The target was a helix-turn-helix transcriptional regulator from Pseudomonadota.

Target sequence: MRTRAPSAATVKLLAALLQQPQAYRYGYELMKTTGLESGTLYPILARLLERNFLQAEWRPAREEGRPPRHAYRLTNTGAAYAAEHAAPKSRARPTKQKTRPA

Starting binder sequence: GEKFFSGEYKLSDKNKDILYRFAEEVHEYVKNGLFKNFDREDLKDLLGETGFVIYLLERYVDKDSEEYKKYMEYAEKMRDVVKKLLNQ

Computed backbone of the complex, before any changes:
């Protein structure tokens, strides 16, 4: 029962990434979008990278005055995981949940 | 439930390589003084990224390896430089 569902913080991150799954996002942008602080965000990124749900790219400076940084996006496997857990669409077992209100 | 104690969480070789390339680039920036034109938002972003690299090195890279020693030193120097610039 436990460990099947990701944490609320992880769901927030996956939902943010799923809004534009083909776009690479920087960690600072993800902190702003999700409201997660670095102490919460980066451990989640690390775990998603380890599970190959996320891929990172190193982006060297493009112009003077811009630092290099990592950019992150969902892998195909990660996008499927995010769709299952961060977007309410299920096709496996439609039961279980009582309906919500009106 | 023992993902915290098992080796279930492991950084792939590809992702380690990406971290190492970041550390190499920031080392060049420190050596060449290339941070002088960064604005404060860039510095805050870089501080976050550098902390992230340190976090991953400490948790997923063998502390006895040459890669750990080298890239931890690079990342720590970057962190110190960025903190100093942000405190100005």
């Amino acid at each position: 029962m436990r460990t099947r569902a990701p944490s609320a913080a992880t769901v927030k991150l996956l939902a943010a990434l799923l809004q534009q799954p083909q776009a690479y996002r920087y960690g600072y942008e993800l902190m702003k979008t999700t409201g997660l602080e670095s102490g919460t965000l980066y451990p989640i990124l690390a775990r998603l990278l380890e599970r190959n749900f996320l891929q990172a790219e190193w982006r060297p400076a493009r112009e003077e005055g811009r630092p290099p940084r990592h950019a992150y996006r969902l892998t195909n496997t990660g996008a499927a995981y995010a769709a299952e857990h961060a977007a309410p669409k299920s096709r496996a077992r439609p039961t279980k949940q009582k309906t919500r209100p009106a | 439930g023992e993902k915290f104690f098992s080796g279930e969480y492991k950084l792939s070789d590809k992702n380690k390589d990406i971290l190492y390339r970041f550390a190499e680039e920031v080392h060049e920036y420190v050596k060449n003084g290339l941070f002088k034109n960064f604005d404060r938002e860039d510095l805050k972003d870089l501080l976050g990224e550098t902390g992230f690299v340190i976090y991953l090195l400490e948790r997923y890279v063998d502390k006895d390896s040459e890669e750990y020693k080298k890239y931890m030193e690079y990342a720590e120097k970057m962190r110190d430089v960025v903190k100093k610039l942000l405190n100005q």

Every structure and every effect on binding described here was a computational prediction, not a measurement.

## Design 1: positions 19 and 52

The starting binder, the first template, received L to K at position 19 and F to Y at position 52. In helix 2, L19 had only grazed target H70, while F52 in helix 3 had rested against target Y42, L49 and Y72. Per the model, the pair probably impaired recognition, and it was dropped. No reliable bound arrangement emerged, so contacts could not show which change was responsible.

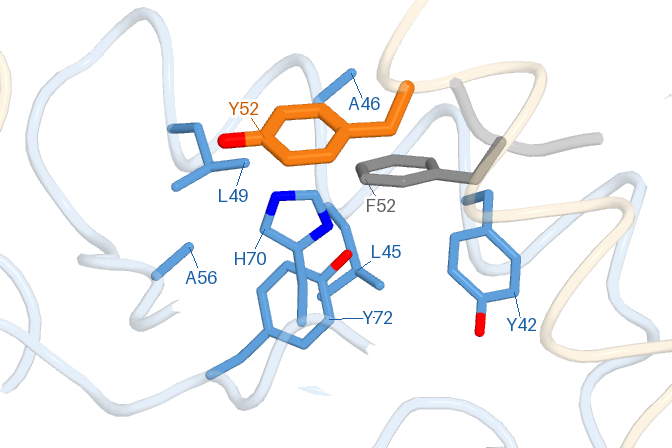
F to Y at position 52, with the old side chain gray, the new one orange and target residues, including Y42, L49 and Y72, blue. Throughout, dashed lines are the polar contacts of just the one model drawn; the discussion ignores those that don't recur across predictions.

## Design 2: positions 22 and 29

The changes were F to R at position 22 and Y to V at position 29. Both rings had touched target P68, and F22 also met target W58 and H70. Predicted affinity slipped, and the template stood. The binder could not be placed with confidence. Losing aromatic surface against the target's rings was a plausible cause, though neither change was isolated.

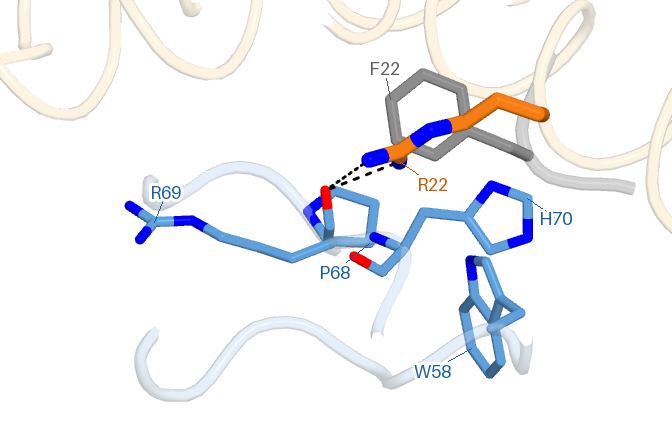
F to R at position 22, with target W58, P68, R69 and H70.

## Design 3: position 12

S to G at position 12 altered a binder loop residue with no lasting target contact. The modelled interaction gained strength, and this design became the template. Glycine made no steady contact either, but binder I18 now reached target H70. A more flexible loop may have let helix 2 settle differently.

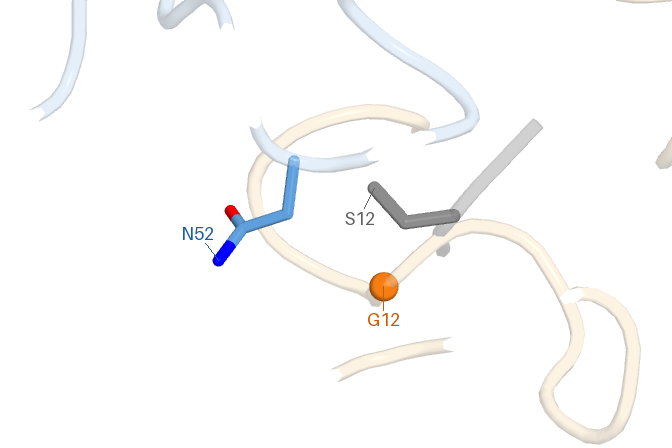
S to G at position 12, with target N52.

## Design 4: positions 45 and 60

Helix 3 received D to I at position 45 and Y to Q at position 60. D45 had touched target Y28, hydrogen-bonded to Y42 and formed a salt bridge with R69. Binder Y60 had lain against target E50 and hydrogen-bonded to it. The prediction was enhanced binding, and both changes were carried forward.

I45 kept only the contact with target Y28, and Q60 kept the hydrogen bond. Binder Y55 gained target R47, and binder L56 and R59 reached E50, although binder D42 lost its salt bridge to R69. A hydrophobic side chain may have suited the Y28 ring better than aspartate, but the credit could not be divided.

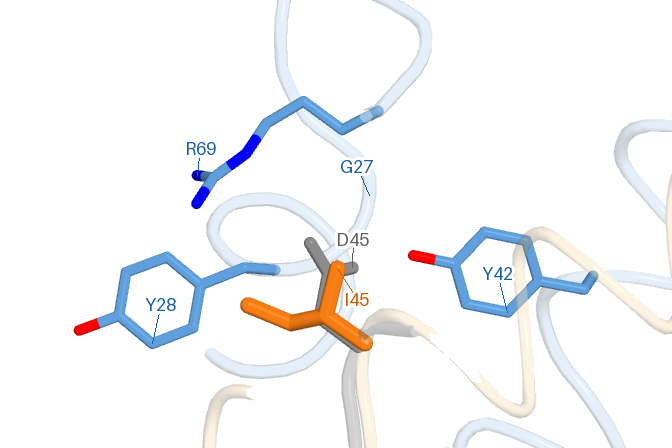
D to I at position 45, with target Y28, Y42 and R69.

## Design 5: positions 39 and 45

D to Q at position 39 came with I to W at position 45. The loop residue D39 had brushed target R66, and I45 had leaned on target Y28. According to the model, recognition was probably severely impaired, and the template was retained. No dependable complex was found. Tryptophan may have been too bulky, though the lost negative charge could also have mattered.

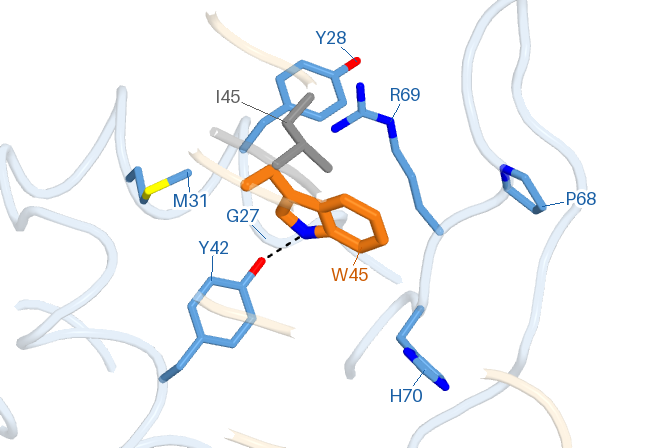
I to W at position 45, with target Y28, Y42 and R69.

## Design 6: position 48

G to F at position 48 replaced a helix 3 glycine that had scarcely reached target S38 and Y42. With this change, predicted affinity climbed, giving a new template.

The ring sat among target G27, Y28, M31, S38, L41 and Y42, with a backbone hydrogen bond to Y42. The binder shifted, its K44 gaining target Y28 and its Y29 losing target R66 and P68. Phenylalanine probably filled a largely hydrophobic hollow that glycine had left empty.

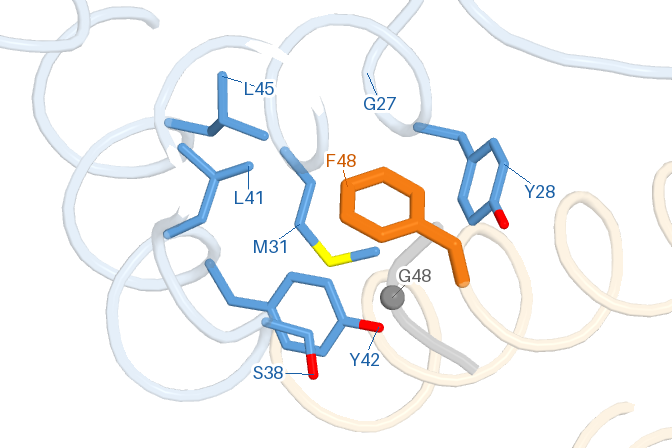
G to F at position 48, with target Y28, M31, S38, L41 and Y42.

## Design 7: position 25

E to D at position 25 shortened a helix 2 side chain that had touched target W58, P60 and P68 and hydrogen-bonded to the A61 backbone. The computed interaction kept about the strength of the template, which stayed in place. D25 contacted only target W58, now with a hydrogen bond. Either that bond compensated, or the lost contacts had contributed little.

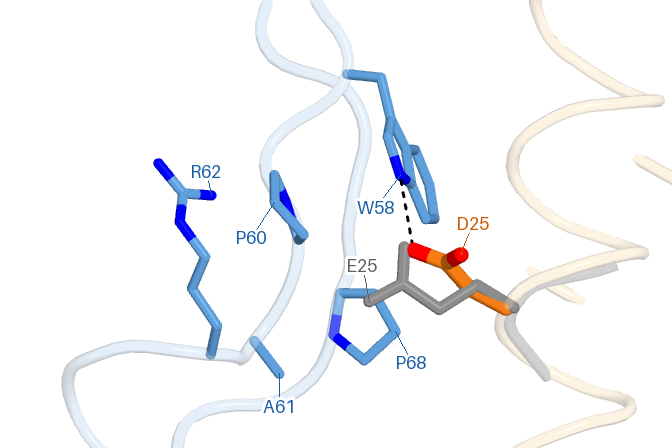
E to D at position 25, with target W58, P60, A61 and P68.

## Design 8: positions 49 and 56

This design combined E to V at position 49 with L to K at position 56, both in helix 3. E49 had touched target R69 and hydrogen-bonded to the backbone and side chain of H70, while L56 had skimmed target A46. The call was sharply reduced binding in the model, and neither change was kept.

The binder moved, with V49 against target W58 and K56 lacking a steady partner. Valine's side chain cannot hydrogen-bond, so a lost anchor at H70 was a likely cause, with lysine possibly contributing.

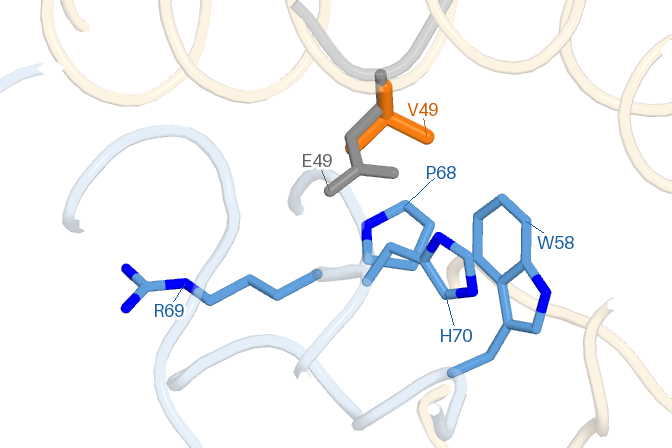
E to V at position 49, with target W58, R69 and H70.

## Design 9: position 81

V to K at position 81 altered a helix 4 residue with no regular target contact. Per the model, recognition was probably left intact, and the template was unchanged. Lysine also stayed off the interface, which likely explained the result. Binder Q60 lost its hydrogen bond to target E50 at no evident cost.

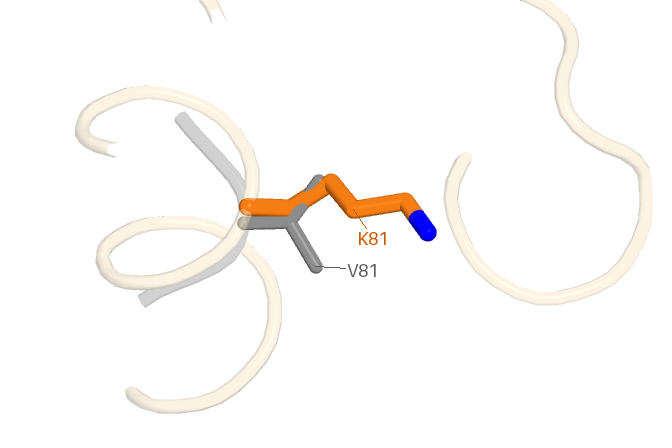
V to K at position 81, with no target residue near enough to draw.

## Design 10: positions 48 and 55

F to D at position 48 was paired with Y to F at position 55. F48 had occupied the hollow around target Y28, M31 and Y42, and Y55, further along helix 3, had touched target Y42 and P43. Predicted affinity fell steeply, and the pair was discarded. No trustworthy placement remained. Putting a charge in a hydrophobic hollow seemed the likelier cause, though this design alone could not establish it.

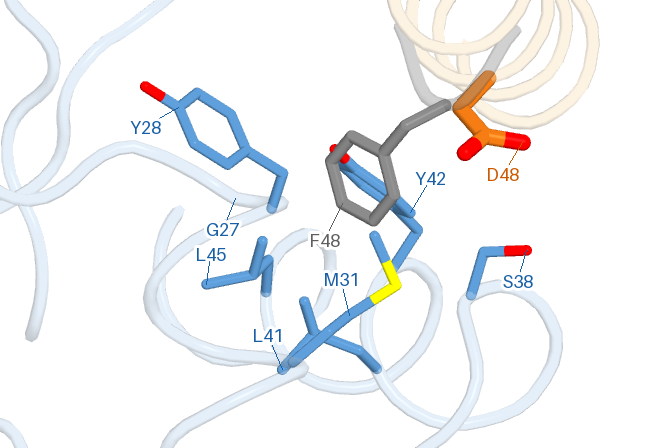
F to D at position 48, with target Y28, M31, L41 and Y42.

## Design 11: positions 49 and 55

E to D at position 49 accompanied Y to F at position 55. E49 had met target R69 and hydrogen-bonded to H70, and Y55 had rested on target Y42 and P43. The modelled interaction held its strength, and the template was not replaced.

D49 preserved the bond to the H70 backbone, and F55 preserved the tyrosine's contacts. The hydroxyl thus appeared dispensable, pointing to aspartate at position 48 as the main problem in design 10.

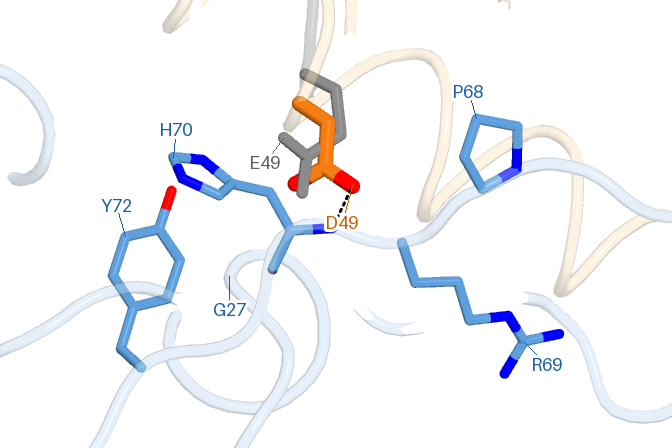
E to D at position 49, with target R69, H70 and Y72.

## Design 12: position 55

Y to K at position 55 replaced the ring lying against target Y42 and P43. The prediction was much weaker binding, so tyrosine stayed. K55 still touched Y42 but lost P43. Since phenylalanine had been tolerated, this site probably needed a broad nonpolar face, which a flexible, charged lysine could not supply.

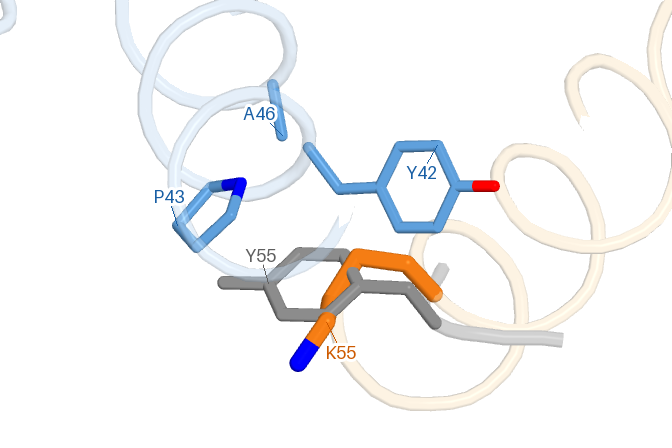
Y to K at position 55, with target Y42, P43 and A46.

## Design 13: positions 18 and 49

I to A at position 18 was combined with E to D at position 49. In helix 2, I18 had contacted target L49, A56 and H70, while binder E49 had engaged target R69 and H70. In the model, the pair probably enhanced recognition, and both entered the template.

A18 had no stable contact, and D49 held the H70 backbone. The binder repositioned, forming salt bridges from its D39 to target R66 and its D42 to target R69, while its F48 reached target L45. Smaller side chains may have permitted this fit. As D49 had brought no gain in design 11, alanine or the combination seemed responsible.

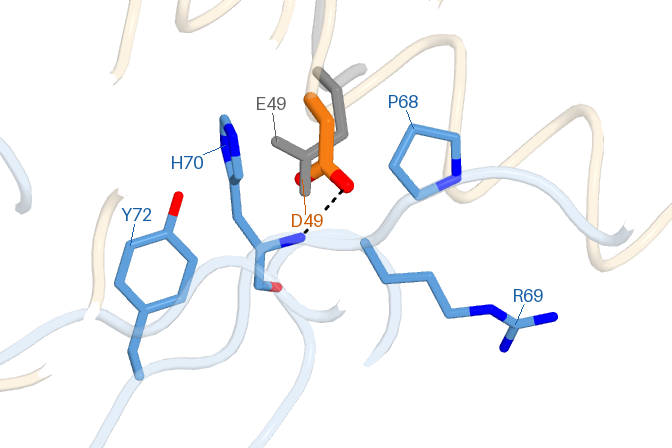
E to D at position 49, with target P68, R69, H70 and Y72.

## Design 14: positions 38 and 48

The changes were F to L at position 38 and F to E at position 48. The loop residue F38 had lain along target R66 and P67, and binder F48 had filled the hollow. Expected affinity dropped sharply, and the template stood.

In a shifted complex, L38 retained only P67. E48 touched target Y28, M31 and Y42 but lost the rest of the hollow, including L41 and L45. An acid again seemed poorly suited there, although the loop change may have added to the loss.

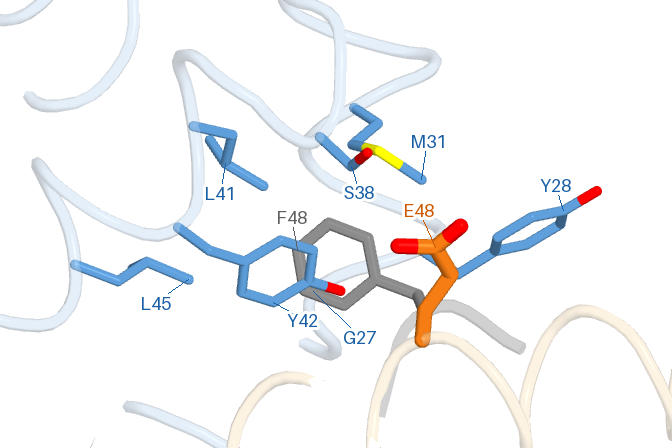
F to E at position 48, with target Y28, M31, L41, Y42 and L45.

## Design 15: positions 25 and 46

E to D at position 25 was joined by L to M at position 46. E25 had touched target W58, while L46 in helix 3 had no consistent partner. The predicted interaction was about as strong as the template's, and neither change was adopted. D25 lost its contact and M46 reached target P67, effects that may have been small or offsetting.

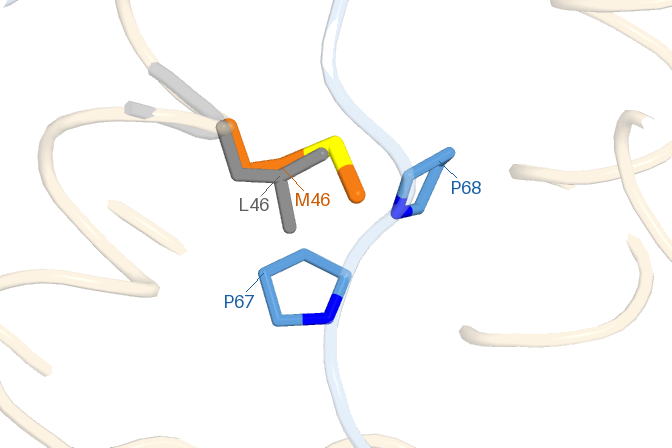
L to M at position 46, with target P67 and P68.

## Design 16: positions 25 and 60

E to A at position 25 came with Q to Y at position 60, restoring the starting residue there. E25 had rested on target W58, and Q60 by now had no steady contact. The computed call was stronger binding, and this became the template.

A25 fitted against target W58 and P68, while Y60 met target A46 and E50 and hydrogen-bonded to E50. The binder shifted, bringing its K14 to target Q55 and its N15 to target L49 and A56, while its D42 lost the bridge to R69. Alanine may have allowed a closer approach as tyrosine added surface, but neither was tested alone.

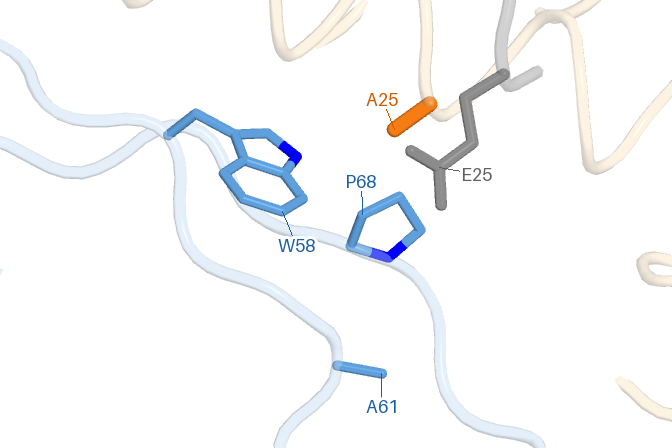
E to A at position 25, with target W58, A61 and P68.

## Design 17: positions 10 and 48

K to R at position 10 was paired with F to Q at position 48. K10 in helix 1 had only brushed target E50, and binder F48 had sat in the hollow. Per the model, recognition was probably greatly impaired, and both were dropped.

R10 remained marginal, while Q48 kept only target Y28 and Y42. Glutamine is uncharged, so the losses at this position probably reflected the missing ring as well as any added charge.

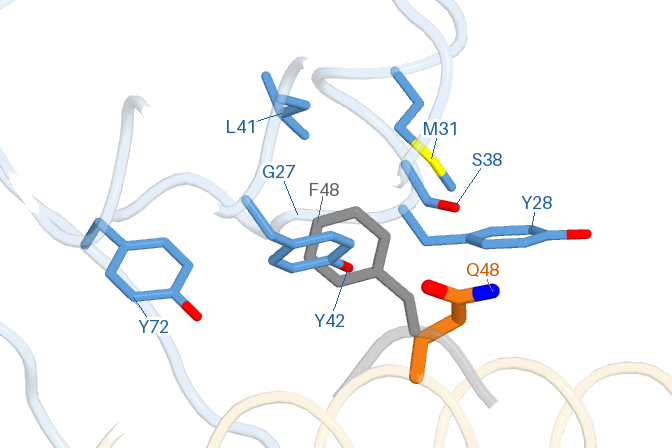
F to Q at position 48, with target Y28, M31, L41 and Y42.

## Design 18: positions 15 and 56

N to Q at position 15 accompanied L to K at position 56. N15 in helix 2 had touched target L49 and hydrogen-bonded to the target A56 backbone, and binder L56 had contacted target A46 and L49. Predicted affinity slipped, leaving the template in place.

Q15 lost the bond and merely grazed target L49 and E50, and K56 made no lasting contact. Glutamine may have been too long and lysine too polar, but their effects could not be separated.

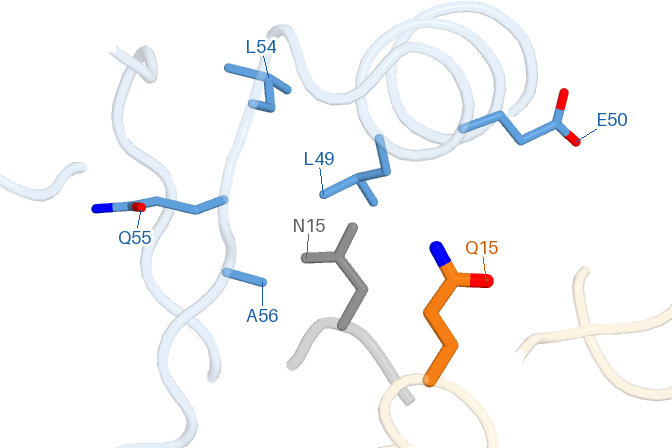
N to Q at position 15, with target L49, E50 and A56.

## Design 19: position 22

F to L at position 22 replaced the ring set among target W58, P68, R69 and H70. The modelled interaction lost much of its strength, and phenylalanine was retained. L22 reached only W58 and H70, and binder D49 lost a salt bridge to target R69. Hydrophobicity alone was apparently insufficient, and the ring's size and flatness probably mattered, consistent with design 2.

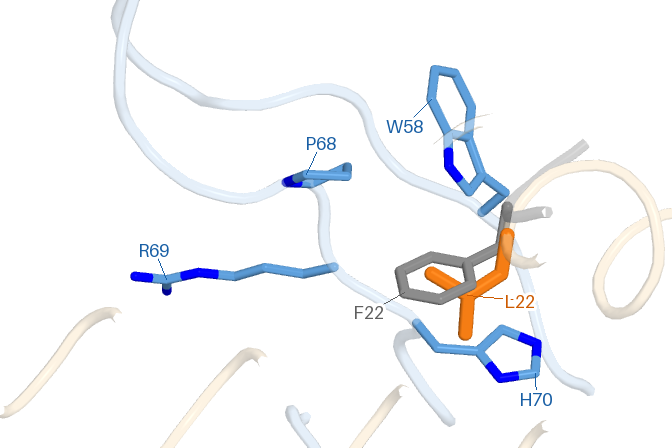
F to L at position 22, with target W58, P68, R69 and H70.

## What the predictions favored

Design 16 was the best overall, with predicted binding far better than at the start. It carried G12, A18, A25, I45, F48 and D49, with position 60 back at tyrosine.

Final binder sequence: GEKFFSGEYKLGDKNKDALYRFAEAVHEYVKNGLFKNFDREDLKILLFDTGFVIYLLERYVDKDSEEYKKYMEYAEKMRDVVKKLLNQ

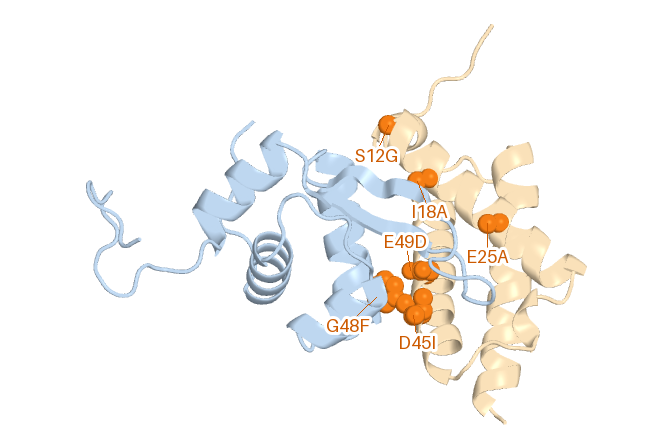
The final complex, with the target pale blue, the binder pale orange and side chains differing from the start as orange spheres.

The predictions favored an interface carried by aromatic rings. Binder F48 filled the hollow lined by target Y28, M31, L41, Y42 and L45, binder F22 lay against target W58, P68 and H70, and either tyrosine or phenylalanine at position 55 covered target Y42 and P43. Binder F52 also made broad contact, though its role was never isolated.

Around these rings, the model preferred an acidic residue at binder position 49 to hydrogen-bond to the target H70 backbone, and glycine at loop position 12. Paired changes gave more tentative support to alanine at positions 18 and 25, isoleucine at 45, asparagine at 15 and leucine at 56.

Designs were predicted to fare worse with polar or charged residues at position 48, leucine or arginine at 22, or lysine at 55. Tryptophan at 45, valine at 49, tyrosine at 52 and lysine at 56 also looked best avoided, although each appeared only alongside another change.